# Substitutions in a nanobody against a bacterial histidine phosphatase family protein

The starting design was a 115-residue nanobody, modelled with all three CDRs and part of its framework against a bacterial histidine phosphatase family protein.

Target sequence: MKTVLLLRHAKSSWDQPHLPDPLRPLDPRGRRAAPRMGDYMARAGLIPHRVLCSPARRAVETWELVSTYLGDSVRFEITQDLYDASPGGLLAILQHLPHEEDTVLLVGHNPTFEELASALAGGGRTESMAELARKYPTGALAVIDFSVGGWPDVREGAGYLRDFIRPRSLKP

Starting nanobody: QVQLQESGGGLVQAGGSLRLSCAASGSISKFYLMTWYRQAPGKQREWVATMFFDGRTFYASSVEGRFTLSRDNAKNTVYLQMNSLKPEDTAVYYCNLTQLSTEYWGQGTQVTVSS

Predicted complex (target, then binder):
Amino acid sequence: MKTVLLLRHAKSSWDQPHLPDPLRPLDPRGRRAAPRMGDYMARAGLIPHRVLCSPARRAVETWELVSTYLGDSVRFEITQDLYDASPGGLLAILQHLPHEEDTVLLVGHNPTFEELASALAGGGRTESMAELARKYPTGALAVIDFSVGGWPDVREGAGYLRDFIRPRSLKP
Amino acid sequence: QVQLQESGGGLVQAGGSLRLSCAASGSISKFYLMTWYRQAPGKQREWVATMFFDGRTFYASSVEGRFTLSRDNAKNTVYLQMNSLKPEDTAVYYCNLTQLSTEYWGQGTQVTVSS
């Protein structure tokens, strides 16, 4: 079984409109929300073997706040692909992951994450599928399982959406 | 703890050049962002330029084309080359190096551009 975790970066600030987009930081709301998601992931046993993260400041800050809950053994990598790749480009990256790694976390952006989650999930829990279809808000986490022998078999429609978690659904 | 020491400031006439250095007490290859800020008297601190870990650079519009970021990993030093200096560039310049979200600041170096 392979599991893909898709975390959209937490809420970011627009208070500095002259900053280039990759440098925009989290706002205070996003800084509060990311630790709650990290705590949830730890308690739910959603511990990735590898994290691929957009170089955008808002994504890196999201990961750092989440990571304090996940221990020291998680492999972390920043890659430009999480900032500007298409859903198909990200799928190709997933298909080349090491066989021994069963769980990957991507930290990135919409619309790509909404499109990728929708394309991968061929089915899922009824409420999770409905929530994904409505909106993929900042800080939300999609949990997608694949009953496959290896990453090359991760394909459109092959996934089961186990959960879709929004920060607002998590208690402080 | 990483300590940062800026140098290279001073007095220069308009149209002149200076190179600021930010020497780190440890390896700079681990830093995600390498940034210069400046603060003129009575003003808020403003962003000047940032280099990402992968070498991409971004500049404030007021300095673009005149200032250039670079680094030397062997010397653990980040540089800001400042050309075509104007009196409005007069400020204390601060180095900021970020490892993920942990930030390290220098104490600043004064740049004064006379007309």

Numbering is sequential along each chain, not by an antibody scheme. The nanobody's W47, T50, F52 and F58 covered a hydrophobic patch formed by target L19, P20, P22 and L23. Its Y32, F53 and L100 lay across target P55, V60, F76 and I78, with Y32 also hydrogen-bonding to the backbone of P55 and R57. Binder R56, S101 and E103 made polar contacts with target Q80, E64 and R57, respectively.

All structures and binding outcomes here were computed, not measured. Each design was made from the best design so far and compared with it.

## E103D

The E103D design was predicted to bind about as well as the start. The shorter CDR3 aspartate kept the salt bridge to target R57, so either acid apparently served in this pose. E103 stayed.

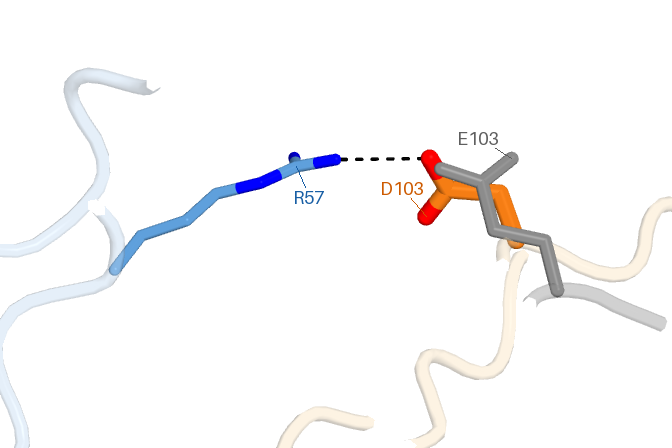
E103D beside target R57, with the old side chain gray, the new one orange and target residues blue, as in all the close-ups. Here and below, any dashes link polar atoms that lie close in one sampled model; only those that persist from model to model count as bonds in the text.

## T98S

With T98S installed, the nanobody was expected to be a poorer binder. T98 in CDR3 had made no consistent contact with the target, and the variant could not be placed reliably, so contacts did not explain the loss.

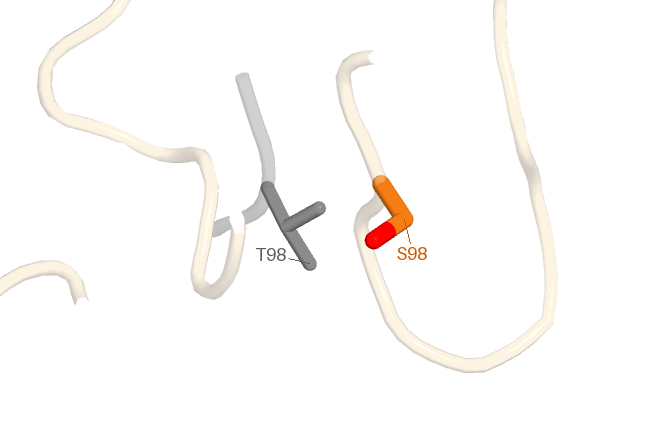
T98S, with no target residue near enough to draw.

## F53I

F53I lowered the predicted affinity. The CDR2 phenylalanine had rested against target I78, and with isoleucine the pose became uncertain. Hydrophobicity alone may not have replaced the ring's reach.

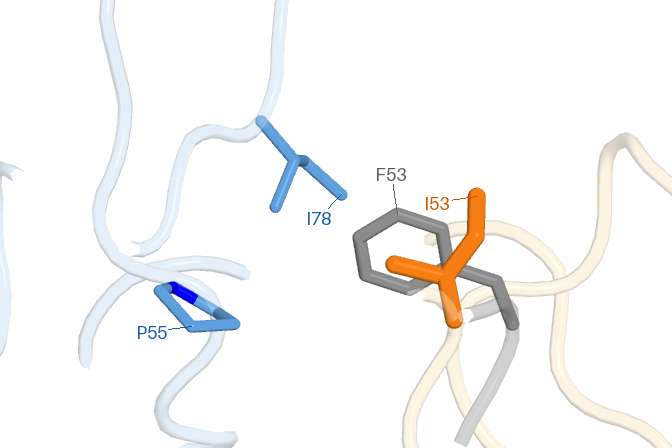
F53I with target P55 and I78.

## R56T

Following R56T, the modelled complex was about equally stable. Threonine gave up the CDR2 arginine's hydrogen bond to target Q80 and found no lasting replacement, suggesting that this bond contributed little. The start remained the best design so far.

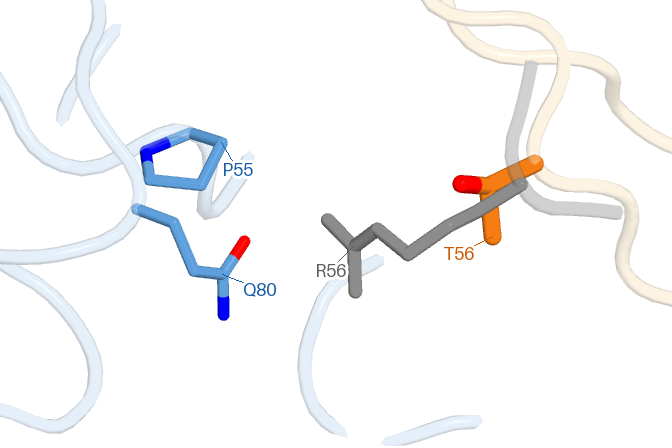
R56T with target P55 and Q80.

## F31L/L33F/T98S

F31L/L33F/T98S seemed to help predicted binding, and all three substitutions were carried forward. In CDR1, L31 met target E64, where F31 had lacked a stable contact. L33 had only grazed target L23 and R57, whereas F33 lay against R57, V60 and E61, whose aliphatic portions can cradle a ring. S98 gained a hydrogen bond to target R57.

The pose shifted too. Binder F52 reached target R57, F53 reached V60, and R56 hydrogen-bonded to the P55 backbone, while Y32 lost its hold on P55, V60 and I78. No single substitution could be credited, and since T98S alone had fared worse, its effect probably depended on its neighbors.

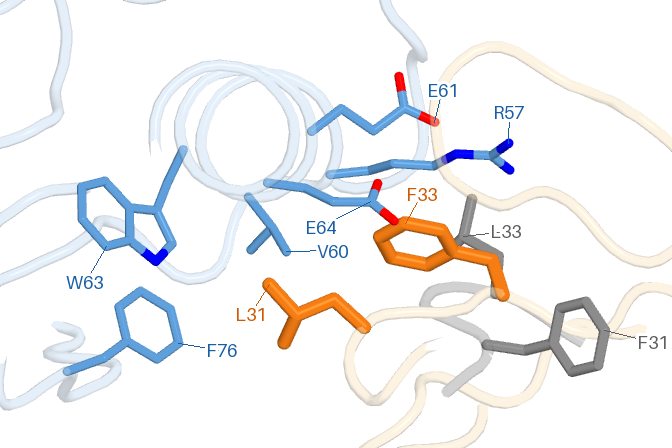
L33F and F31L with target R57, V60, E61, W63, E64 and F76, the old binder laid onto the new pose.

## F52E/F58V/S101W

F52E/F58V/S101W was predicted to bind far worse, and its pose was unresolved. Binder F52 and F58 had both covered target L23, with F52 also against R57, while S101 had only brushed target R31 and L65. Putting a charge and a smaller side chain over L23 plausibly hurt, although the bulky tryptophan could also have contributed.

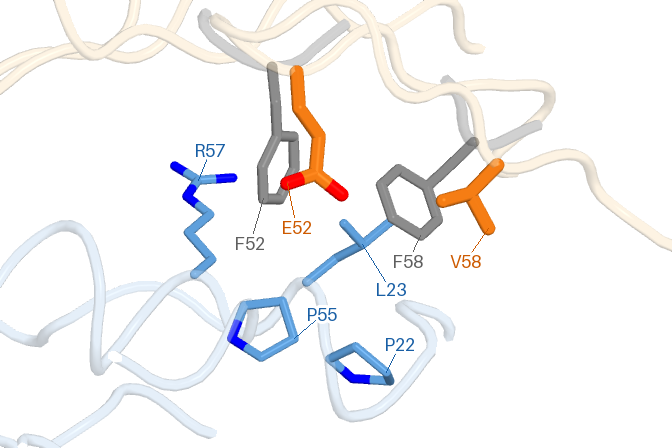
F52E and F58V with target P22, L23, P55 and R57.

## S29I/L100H/S101P

With S29I/L100H/S101P, the nanobody was expected to be a much weaker binder, and no dependable pose emerged. Binder S29 and S101 had been marginal contacts, but L100 had leaned on target E64 and hydrogen-bonded to it through the backbone. Histidine, or a rigid proline next door, may have disturbed that arrangement.

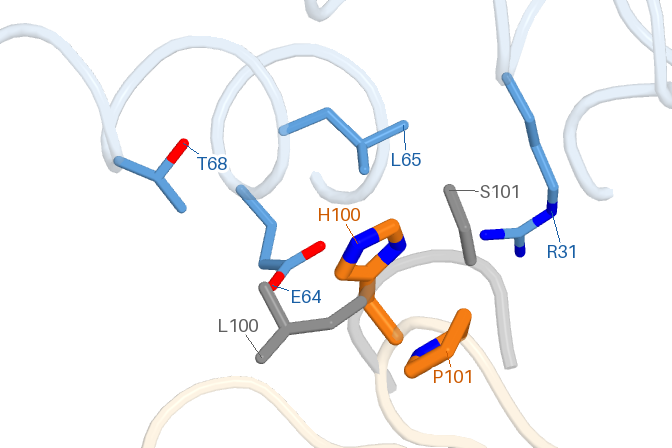
L100H and S101P with target R31, E64, L65 and T68.

## S29I/F33S/F53L

S29I/F33S/F53L sharply reduced the predicted affinity and left the placement in doubt. It removed both binder rings that touched target V60, including F33's broad contact with R57 and E61. Lost packing was a likely cause, though S29I, near target E64, was not tested separately.

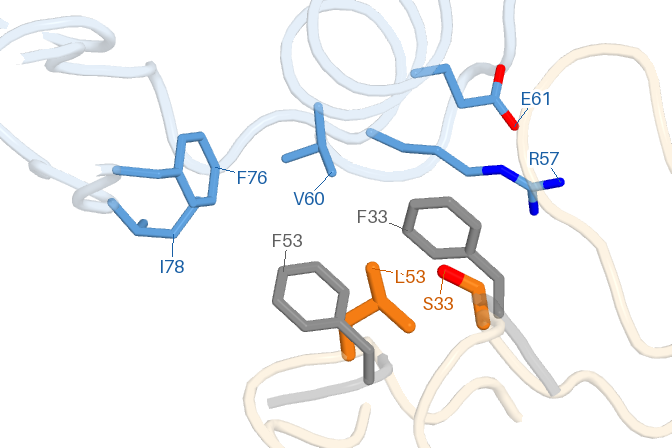
F33S and F53L with target R57, V60, E61, F76 and I78, the variant laid onto the earlier design's pose.

## S101G

Following S101G, the modelled complex was far more stable, and this became the best design so far. Glycine, like serine, only skimmed target R31 and L65, so the contacts did not account for the gain. Glycine's backbone freedom may have let CDR3 settle more comfortably.

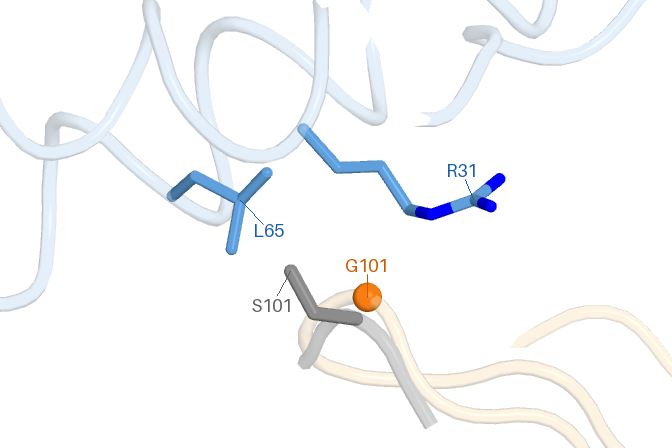
S101G with target R31 and L65.

## E103D in the shifted pose

E103D now seemed to help predicted binding, and it was kept. In this background E103 had no regular partner, whereas D103 formed a salt bridge with target R31. Binder L31 also gained contact with target V60. The shorter acid presumably suited the new geometry, having made no appreciable difference when it faced R57.

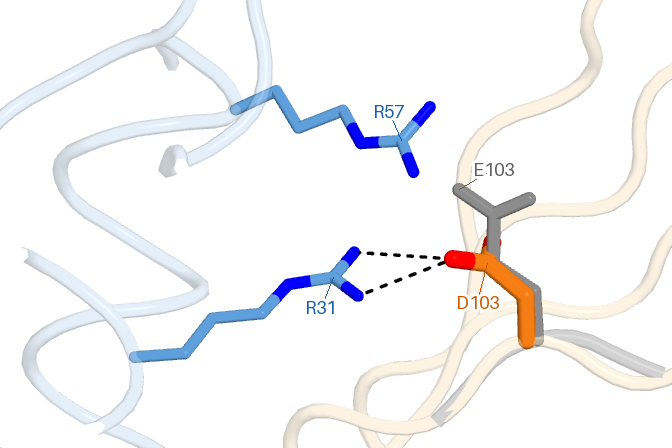
E103D with target R31 and R57.

## L31G

The L31G design was predicted to bind far worse. The binder's leucine had spanned target V60 and E64, while glycine hardly reached E64. A hydrogen bond from the binder's G101 backbone to target R31 also disappeared, suggesting that the leucine's packing steadied the wider interface.

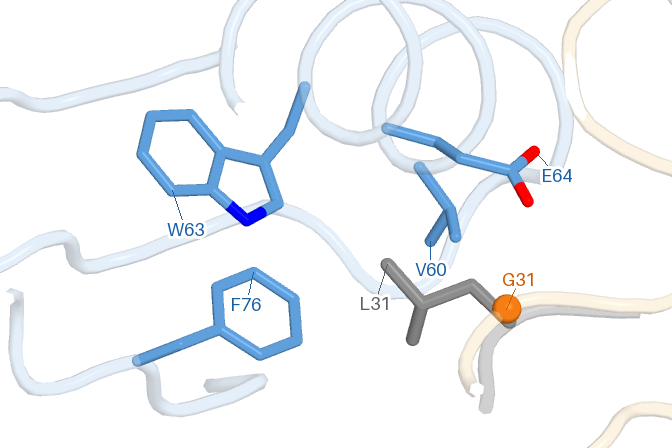
L31G with target V60, W63, E64 and F76.

## Q99R

With Q99R installed, the nanobody was expected to bind less well. Both side chains made only glancing contact with target E64, so the added positive charge bought no salt bridge. The cost appeared indirect: binder S29 lost a hydrogen bond to E64, and L31 lost contact with V60.

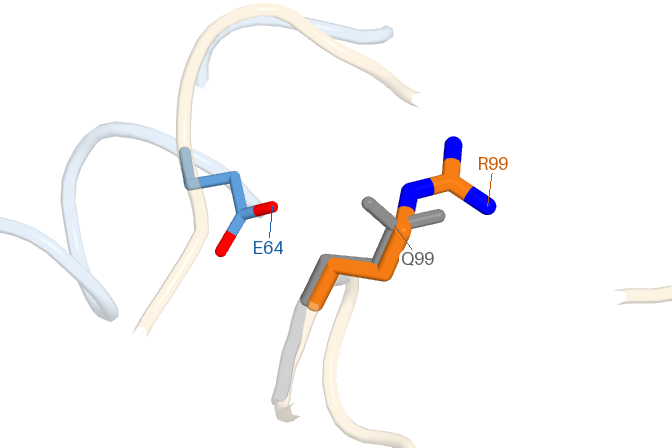
Q99R with target E64.

## R56F

R56F greatly decreased the predicted affinity. The arginine had lain against target P55 and hydrogen-bonded to its backbone, but phenylalanine, which has no side-chain donor, made no persistent contact. Framework Y37 also lost a hydrogen bond to target Q16. R56 had been replaceable in the starting pose, so its value probably came with its new partner.

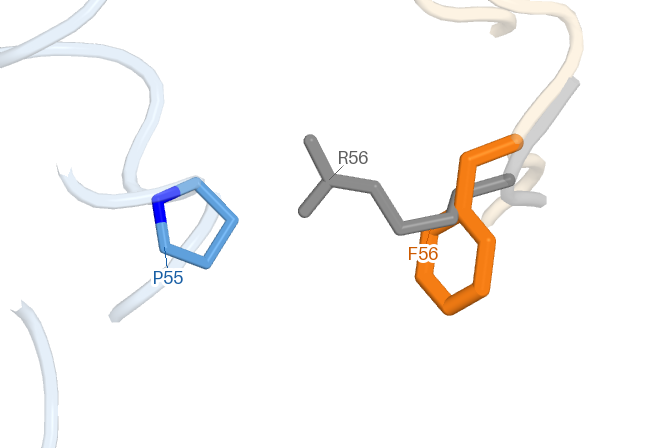
R56F with target P55.

## S98E

Following S98E, the modelled complex was less stable. Serine had hydrogen-bonded to target R31 and R57. An acid might look suited to those arginines, but glutamate ended up near target E61 and E64, where repulsion was likely. Contacts from binder S29 to E64, L31 to V60 and G101 to R31 were lost as well.

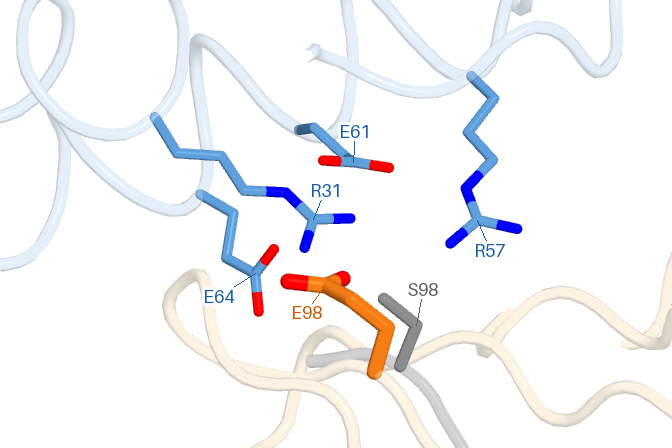
S98E with target R31, R57, E61 and E64.

## F33D/F53Y/R56W

F33D/F53Y/R56W seemed to hurt predicted binding badly, and the nanobody adopted a different pose. D33 replaced the ring's packing with a negative charge near target E61. Y53 hydrogen-bonded to target E64 instead of covering V60 and I78, and W56 lost the arginine's grip on P55. Any of these could have contributed.

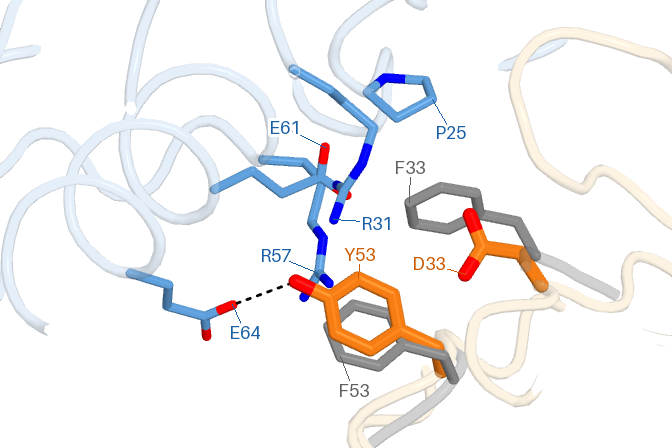
F53Y and F33D with target P25, R31, R57, E61 and E64, the old binder laid onto the new pose.

## L31V/F52G/S98K

L31V/F52G/S98K was predicted to bind far worse, with no trustworthy pose. It shortened the side chain over target V60 and E64, deleted the ring against L23 and R57, and put a positive charge where serine had bonded to two target arginines. Their effects could not be separated.

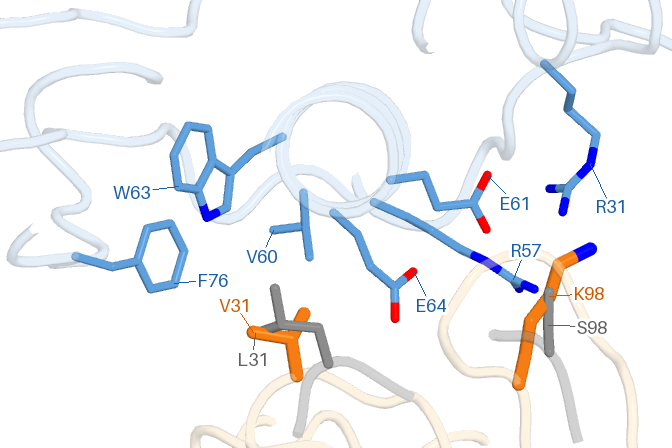
S98K and L31V with target R31, R57, V60, E61, W63, E64 and F76.

## F52W/F58V/L100I

With F52W/F58V/L100I, the nanobody was expected to be a far poorer binder. W52 kept target L23 but lost R57, V58 kept L23 but lost P22, and I100 preserved leucine's contacts with E64. Binder F53 gained target F76, but L31 lost V60, F33 lost E61, and Y37 lost Q16. Staying hydrophobic was apparently not enough when the shapes changed.

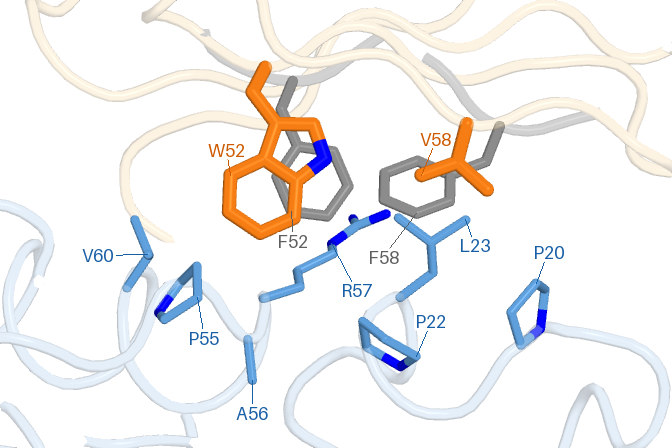
F52W and F58V with target P20, P22, L23, P55, A56, R57 and V60.

## The best design and what the target wants

The best design overall carried F31L/L33F/T98S/S101G/E103D. It had a confidently modelled interface and was predicted to bind far better than the start.

Final nanobody: QVQLQESGGGLVQAGGSLRLSCAASGSISKLYFMTWYRQAPGKQREWVATMFFDGRTFYASSVEGRFTLSRDNAKNTVYLQMNSLKPEDTAVYYCNLSQLGTDYWGQGTQVTVSS

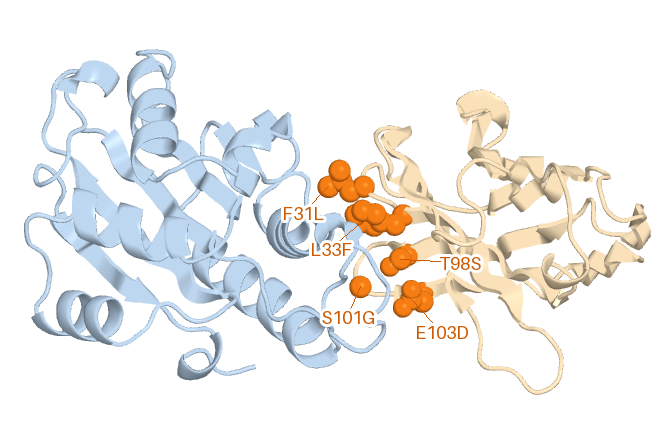
The final complex, with the target pale blue, the binder pale orange and side chains that differ from the start as orange spheres.

The predictions favored close hydrophobic cover of two target areas. Binder W47, T50, F52 and F58 covered the patch around L23, while L31, F33 and F53 gathered around helical V60, with F53 extending to strand residue I78. Leucine at 31 and phenylalanine at 53 had support from single substitutions. The rings at 33, 52 and 58 were only changed in combinations.

Around this core, the models favored precisely placed polar groups on the binder: arginine at 56 for the P55 backbone, serine at 98 between target R31 and R57, and aspartate at 103 for R31. Glycine was preferred at 101, its backbone also bonding to R31. Binder S29 and the L100 backbone engaged target E64, and Y37 engaged Q16.

The predictions argued against trimming the hydrophobic core, placing acids near target E61 and E64, putting an aromatic at binder position 56 or putting arginine at 99. Several preferences depended on the pose, so a substitution that did little in one background was worth revisiting after the nanobody had shifted.